Reshaping a minibinder against an Erwinia rhodanese

The surface this binder covers, on a rhodanese from an unclassified Erwinia, is made mostly of loops and helices. Hydrophobic side chains lie there alongside serines, exposed backbone and negatively charged glutamates.

The target sequence is: MAFPPAEPQQSAQRLAEKLAHYADAWDLATDLAQGVDAIVVIDTRSEQHYQHGHIPGAVSFPHRLMTAESLAALDRSKVYITYCDGIGCNGSTKGAWKLASAGLRVKELIGGLDFWQRDQHPLAAGTEPGSWPQQSSQPECGC

The starting design, a helical minibinder of 76 residues, is: SIYAVFQFIRLTFPPRSPRDARRQSRANRELYRRFERAGSIDERSMREFLAELRRRYGIDDPRFRAIERVGLAAVQ

In silico complex, binder last:
Amino acid sequence: MAFPPAEPQQSAQRLAEKLAHYADAWDLATDLAQGVDAIVVIDTRSEQHYQHGHIPGAVSFPHRLMTAESLAALDRSKVYITYCDGIGCNGSTKGAWKLASAGLRVKELIGGLDFWQRDQHPLAAGTEPGSWPQQSSQPECGC
Amino acid sequence: SIYAVFQFIRLTFPPRSPRDARRQSRANRELYRRFERAGSIDERSMREFLAELRRRYGIDDPRFRAIERVGLAAVQ
Repeated sequence: MAFPPAEPQQSAQRLAEKLAHYADAWDLATDLAQGVDAIVVIDTRSEQHYQHGHIPGAVSFPHRLMTAESLAALDRSKVYITYCDGIGCNGSTKGAWKLASAGLRVKELIGGLDFWQRDQHPLAAGTEPGSWPQQSSQPECGC
Repeated sequence: SIYAVFQFIRLTFPPRSPRDARRQSRANRELYRRFERAGSIDERSMREFLAELRRRYGIDDPRFRAIERVGLAAVQ
């Protein structure tokens, strides 16, 4: 073995941080399909990339528009999930860093849109966020 | 484009229901036809657009300054 593993407790701490900072595509898709209100997905790419295809319900917010003033206006009760195209794109990390620096709770989508598409999760297109394919709906509780 | 402003409004004034979301989309299309041509907007037109938004959302909402800042930063 070219590189021995770290001590078990050190590994556990490091890997817990990874779980705290990242969401995977399966978990995010499950949450979006269930209509979880506490999650806001942010597409940190250009408007053109967003219009060509984006995660249903995602809001376009490139990191260059994230300032102390714009971030102060965001709902602090939400968890923000940023994404970019994938490994070769650091816009998600820059956006997540700015959100966290402003005191907002944030995670990044591992693998970005590349893994999202590879796993064949739904896409929306155009200027509107769209909705999850089975339609976001209110509960059938008779309210 | 003014789409950056519309998207930021969705973060700061999210629709409360699917019916409200459709109402918001119709209002956005109306404002788009009025203020942006050929998919672009100049600073003068952006300021006129922001003034119209200010009337609709009320002058006293502190979040409007953030919307205005996003709009001016999005002018190309």

All structures and outcomes here are computed from models of the interface, not measured. Each mutant of the binder is made from, and compared with, the best design so far, called the baseline.

Problem: Gln7, in the binder's first helix, rests against target Tyr50, Val59 and Ser60, and hydrogen bonds to Tyr50 and the Thr127 backbone. Is Gln7Asn tolerated without loss of predicted affinity?

Solution: Yes, and predicted affinity even improves, so Asn7 joins the baseline. It keeps those hydrogen bonds and adds another to the target's Ser60 backbone, although binder Ser1 loses its bond to target Glu47. The shorter amide probably fits better between these loops.

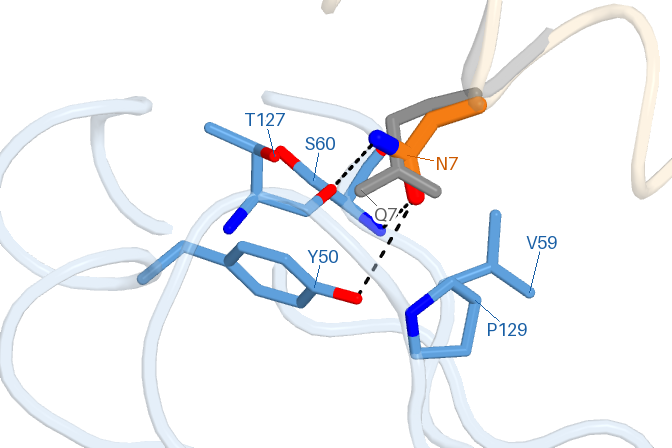
Gln7Asn, with the old side chain in gray, the new in orange, and target residues including Tyr50, Ser60 and Thr127 in blue. Only one of the repeated predictions is pictured each time, with dashes for its possible hydrogen bonds; a bond that most other predictions lack is treated as absent in the text.

Problem: Val70, in the binder's fourth helix, grazes target Leu65 and Ser70. Would Val70Glu be expected to raise or lower binding?

Solution: Lower it sharply, most likely, and the model finds no reliable placement for the binder. A charge may be costly so near the target's hydrophobic Leu65.

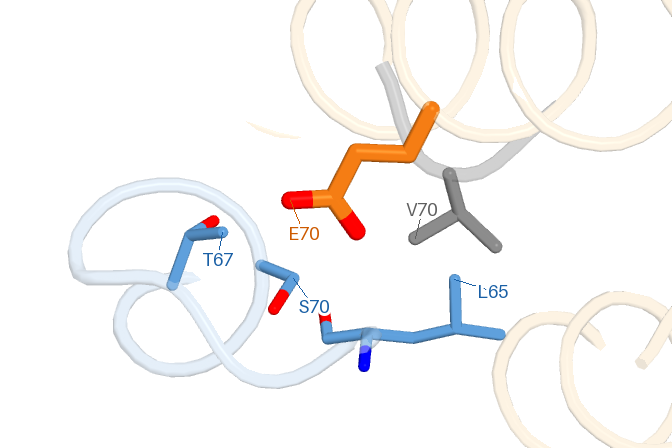
Val70Glu overlaid on the baseline pose, near target Leu65, Thr67 and Ser70.

Problem: Binder Arg69, in the same helix, forms a salt bridge with target Glu69. Is Arg69Ala an upgrade or a downgrade for predicted binding?

Solution: A predicted upgrade, and it is carried forward. Alanine only brushes Glu69, but the backbone of binder Ala73 gains a hydrogen bond to target Arg64. Removing the long side chain may let the helix settle more favorably.

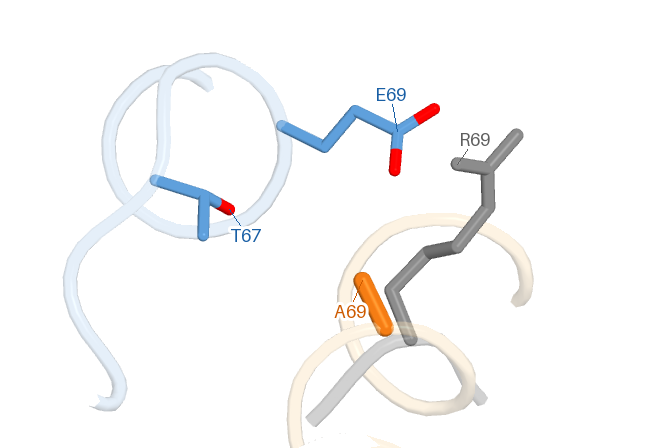
Arg69Ala beside target Thr67 and Glu69.

Problem: Binder Ala66, also in the fourth helix, lightly contacts target Glu69, Ser70 and Ala73. Is Ala66Lys tolerated?

Solution: No, predicted affinity falls steeply, with no dependable bound arrangement. Lysine could in principle pair with Glu69, but there may be too little room for it.

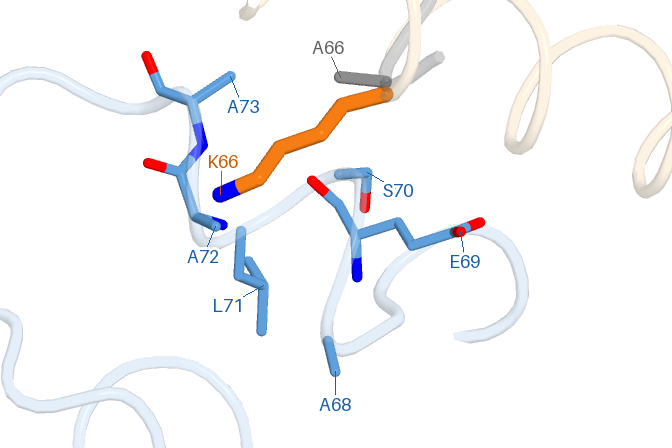
Ala66Lys overlaid on the baseline pose, near target Glu69, Ser70 and Ala73.

Problem: In the binder, first-helix Ala4 skims target Glu47 and Leu65, second-helix Ser25 hydrogen bonds to target Glu128, and fourth-helix Ala73 bonds through its backbone to target Arg64. Would Ala4Gln + Ser25Val + Ala73Leu be expected to raise or lower binding?

Solution: Raise it, most likely, and all three enter the baseline. Gln4 hydrogen bonds to target Ser60 and lies against Pro62 and Leu65. Val25 leans on Glu128, while Leu73 keeps the backbone bond and reaches Leu65.

Elsewhere, binder Ser1 and Asn28 gain hydrogen bonds to target Glu47 and Glu128 respectively, and binder Ala66 settles against target Glu69. Covering Leu65 plausibly helps, but no single mutation can take the credit.

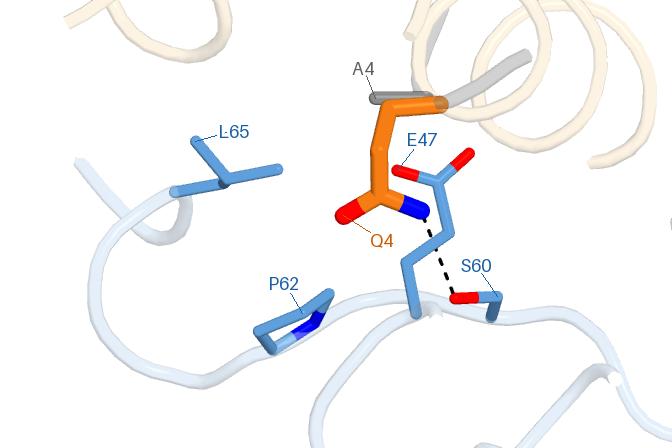
Ala4Gln among target Glu47, Ser60, Pro62 and Leu65.

Problem: Binder Gln4 and Asn7 hold the hydrogen bonds around target Ser60, while Arg63 in the binder's fourth helix touches target Ala73. Is Gln4Val + Asn7Thr + Arg63Phe tolerated?

Solution: No, much of the predicted affinity is lost, and the binder's position becomes uncertain. Removing the bonding amides is a plausible cause, though Phe63 may contribute.

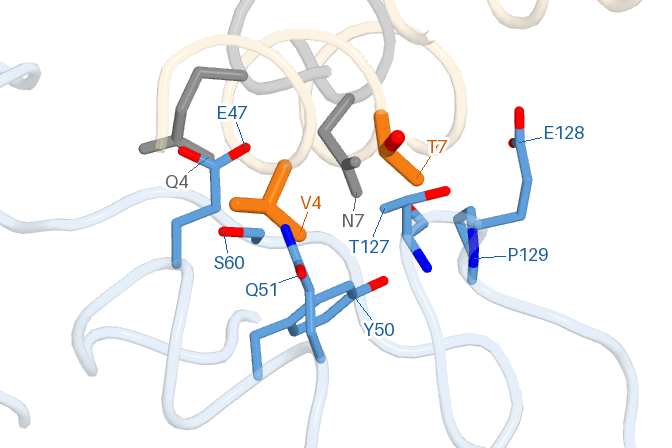
Gln4Val and Asn7Thr overlaid on the baseline pose, near target Tyr50, Ser60 and Thr127.

Problem: Leu11, in the binder's first helix, nestles among target Ile42, Val59, Phe61 and Leu74. Is Leu11Phe tolerated?

Solution: No, modelled affinity drops heavily. The ring additionally reaches target Val40 and Tyr80, but binder Thr12 and Ala66 lose their packing against target Ala73 and Glu69. Its bulk may push neighboring parts of the interface apart.

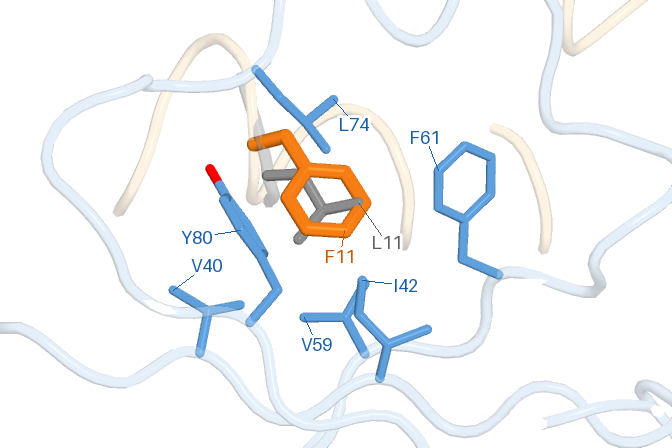
Leu11Phe among target Val40, Ile42, Val59, Phe61, Leu74 and Tyr80.

Problem: On the binder's first helix, Tyr3 contacts target Thr127 and Glu128, and Phe8 contacts target Phe61 and Ser70. Binder Ala66 meets target Glu69. Would Tyr3Leu + Phe8Tyr + Ala66Leu be expected to raise or lower binding?

Solution: Lower it greatly, the model suggests. Leu3 reaches target Glu47, Tyr50 and Gln51, Tyr8 bonds to the Ser70 backbone, and Leu66 stays on Glu69. However, binder Gln4 loses its bond to target Ser60, and Asn7 its bond to the Thr127 backbone, which may outweigh the gains.

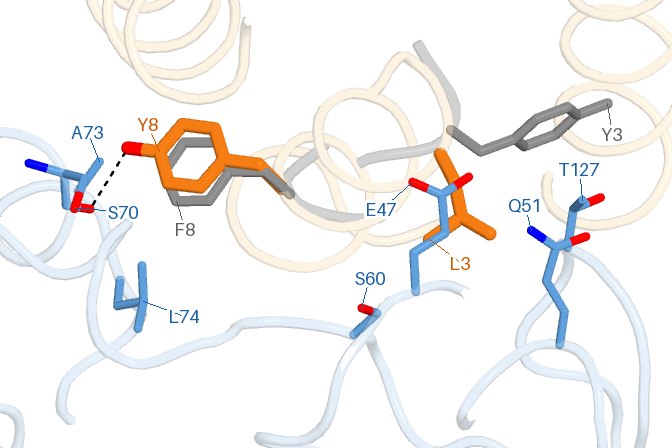
Phe8Tyr and Tyr3Leu with target Glu47, Gln51, Ser70 and Thr127.

Problem: Arg10, in the binder's first helix, lies along target Val59 and Pro129 and forms a salt bridge with Glu128. Is Arg10Leu an upgrade or a downgrade?

Solution: A downgrade in predicted binding. Leucine keeps only the Pro129 contact. Binder Arg29 now pairs with Glu128, while binder Asn28 loses its bond there, so the substitute bridge apparently falls short.

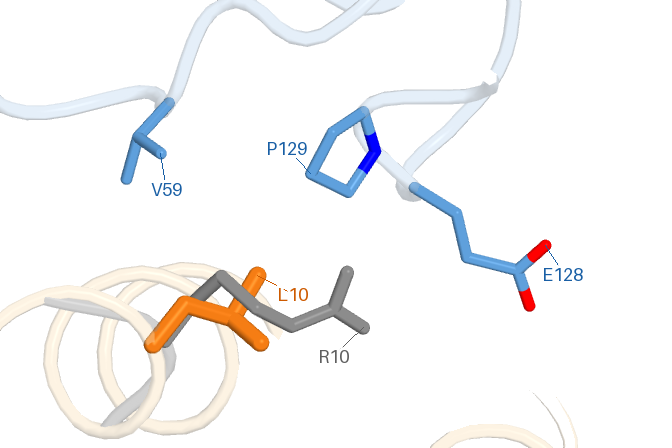
Arg10Leu beside target Val59, Glu128 and Pro129.

Problem: Binder Tyr3 sits against target Thr127 and Glu128. Is Tyr3Phe, which removes only the hydroxyl, tolerated?

Solution: No, predicted affinity is reduced. The ring now contacts target Glu47, Tyr50 and Ser60 as well as Thr127, and the hydrogen bonds from binder Gln4 to Ser60 and binder Asn7 to Tyr50 disappear. The hydroxyl may keep the ring from intruding on these polar neighbors.

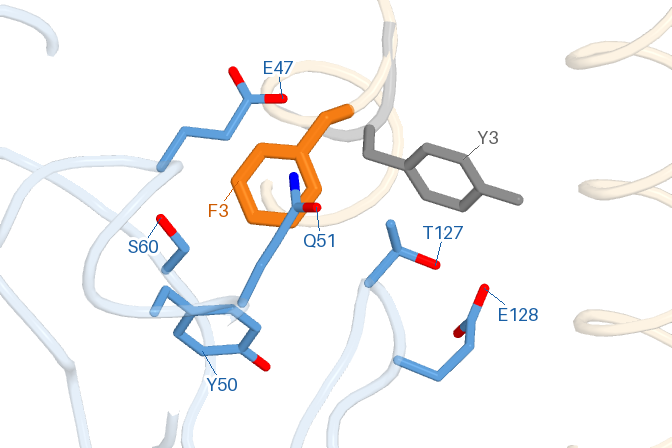
Tyr3Phe with target Glu47, Tyr50, Ser60, Thr127 and Glu128.

Problem: Ser1, at the binder's tip, hydrogen bonds to target Glu47, Arg10 pairs with target Glu128, and Leu73 contacts target Arg64 and Leu65. Would Ser1Val + Arg10Leu + Leu73Phe be expected to raise or lower binding?

Solution: Lower it, most likely. Val1 bonds to Glu47 only through its backbone, Leu10 cedes the salt bridge to binder Arg29, and Phe73 touches Leu65 but loses the Arg64 bond. Arg10Leu is unfavorable alone, so it may account for the decline.

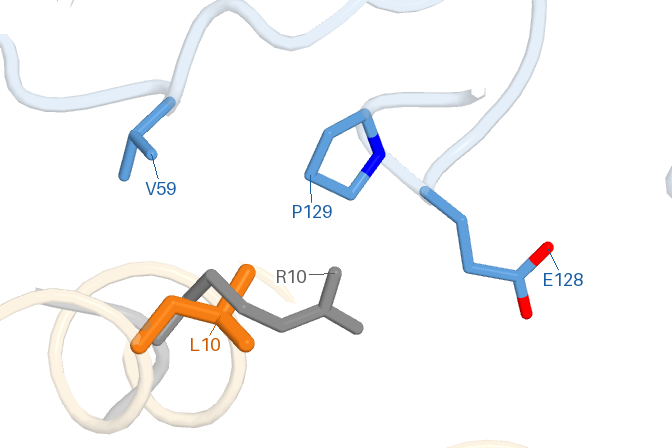
Arg10Leu in the combined mutant, near target Val59, Glu128 and Pro129.

Problem: Asp60 sits in a binder loop with no lasting target contact. Is Asp60Ser an upgrade or a downgrade?

Solution: Neither; it is a sideways move in predicted binding, and the baseline keeps aspartate. Serine does not engage the target either, which probably explains the indifference.

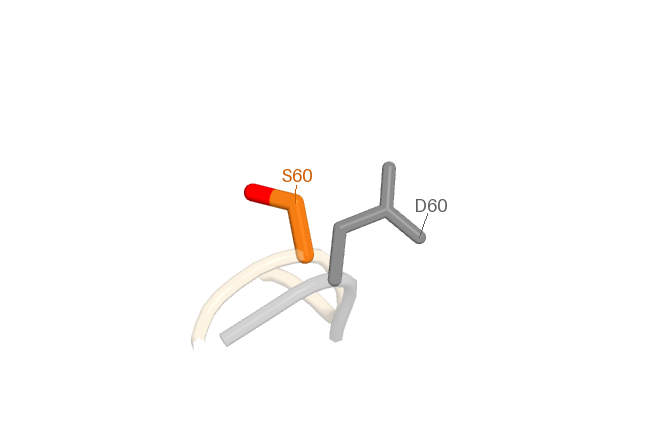
Asp60Ser, with no target residue near enough to draw.

Problem: On the binder's first helix, Ile2 has no consistent partner, Arg10 pairs with target Glu128, and Leu11 occupies the hydrophobic pocket around target Phe61. Is Ile2Val + Arg10His + Leu11Tyr tolerated?

Solution: No, computed affinity falls a long way, and no convincing complex emerges. A ring at position 11 and the loss of Arg10 both echo earlier setbacks, but their effects cannot be separated here.

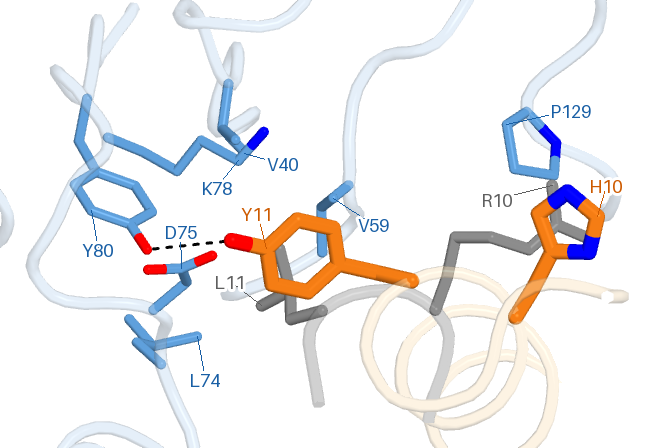
Leu11Tyr and Arg10His near target Val40, Val59, Leu74, Tyr80 and Pro129.

Problem: Binder Phe8 rests on target Phe61 and Ser70, Val25 on target Glu128, and Ala66 on target Glu69. Would Phe8Lys + Val25Thr + Ala66Ile be expected to raise or lower binding?

Solution: Lower it substantially, by the prediction, which cannot place the binder with confidence. A charge against Phe61 and crowding at position 66 are both possible causes.

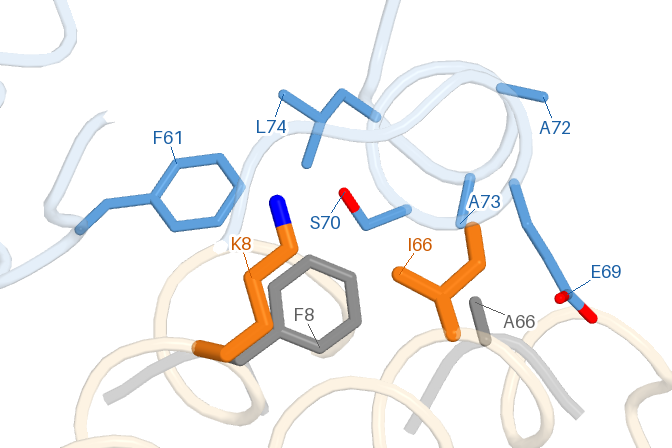
Phe8Lys and Ala66Ile overlaid on the baseline pose, near target Phe61, Glu69 and Ser70.

Problem: Binder Leu11 contacts target Ile42, Val59, Phe61 and Leu74. Is Leu11Ile an upgrade or a downgrade?

Solution: Neither; predicted binding is about the same, and leucine stays. Isoleucine gives up Ile42 but keeps the other partners, suggesting that the pocket accepts aliphatic side chains of this size.

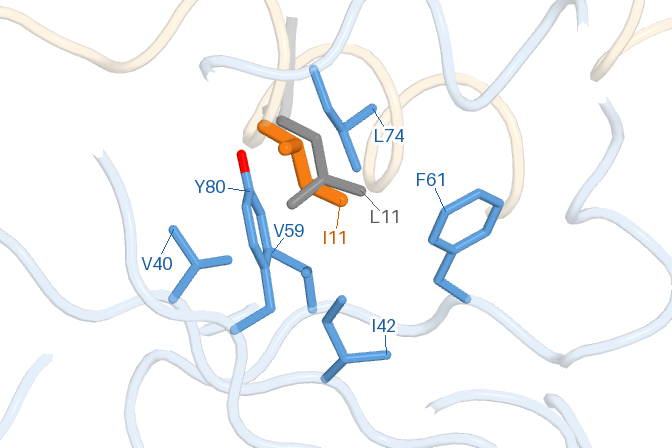
Leu11Ile among target Ile42, Val59, Phe61 and Leu74.

Problem: Binder Asn7 bonds to target Tyr50, Ser60 and Thr127, Arg63 meets target Ala73, and Val70 grazes target Leu65 and Ser70. Is Asn7Met + Arg63Phe + Val70Ile tolerated?

Solution: No, the predicted loss of affinity is large, and the binding geometry is unresolved. Methionine cannot reproduce asparagine's hydrogen bonds, a likely cost, although Arg63Phe is again a suspect.

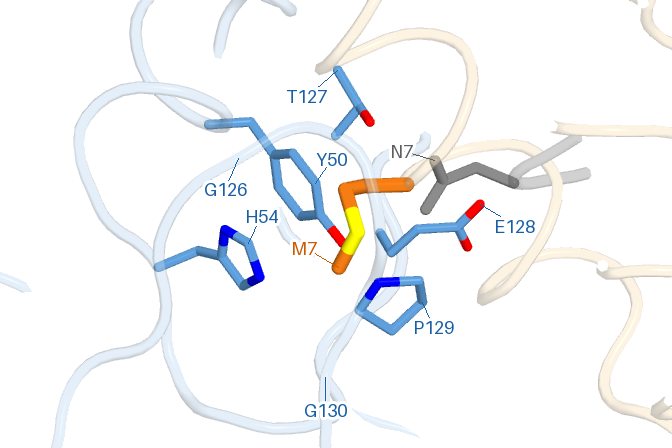
Asn7Met overlaid on the baseline pose, near target Tyr50, Thr127 and Pro129.

Problem: Binder Ala69 makes only glancing contact with target Glu69. Would Ala69Gly be expected to raise or lower binding?

Solution: Neither; modelled binding is essentially unchanged, and alanine stays. Glycine's contact is just as faint, so the methyl group seems to add little.

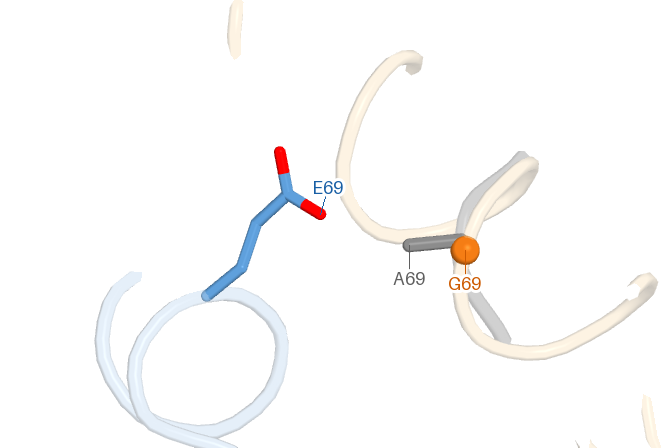
Ala69Gly beside target Glu69.

The best design overall carries Ala4Gln + Gln7Asn + Ser25Val + Arg69Ala + Ala73Leu. It has a confidently modelled interface and is predicted to bind far better than the starting design.

Its sequence is: SIYQVFNFIRLTFPPRSPRDARRQVRANRELYRRFERAGSIDERSMREFLAELRRRYGIDDPRFRAIEAVGLLAVQ

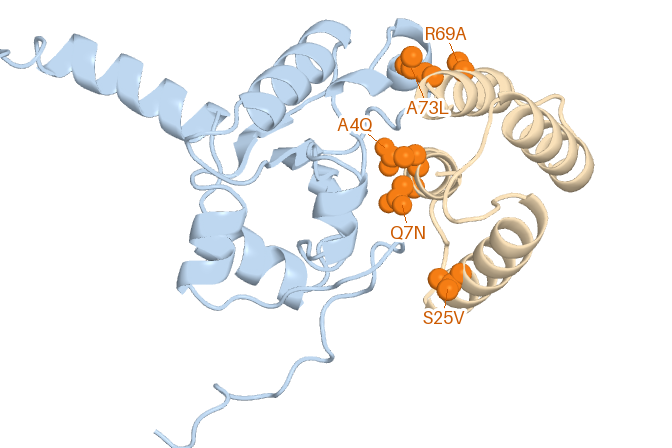
The final complex, with the target in pale blue, the binder in pale orange, and side chains changed from the start as orange spheres.

Against this target, the predictions favor an interface carried mainly by the binder's first helix. It works best with a short amide at position 7, bonding to target Tyr50 and nearby backbone, and leucine or isoleucine at 11 in the hydrophobic pocket. Arginine at 10 suits target Glu128, and tyrosine is preferred to phenylalanine at 3. Binder Gln4, Phe8, Val25 and Leu73 also belong to the favored interface, though they are tested only in combinations.

On the fourth helix, the predictions favor small residues at 66 and 69, even at the price of a salt bridge. They argue against an aromatic ring at 11, lysine at 66, glutamate at 70, and extra packing that comes at the expense of the hydrogen bonds made by positions 4 and 7.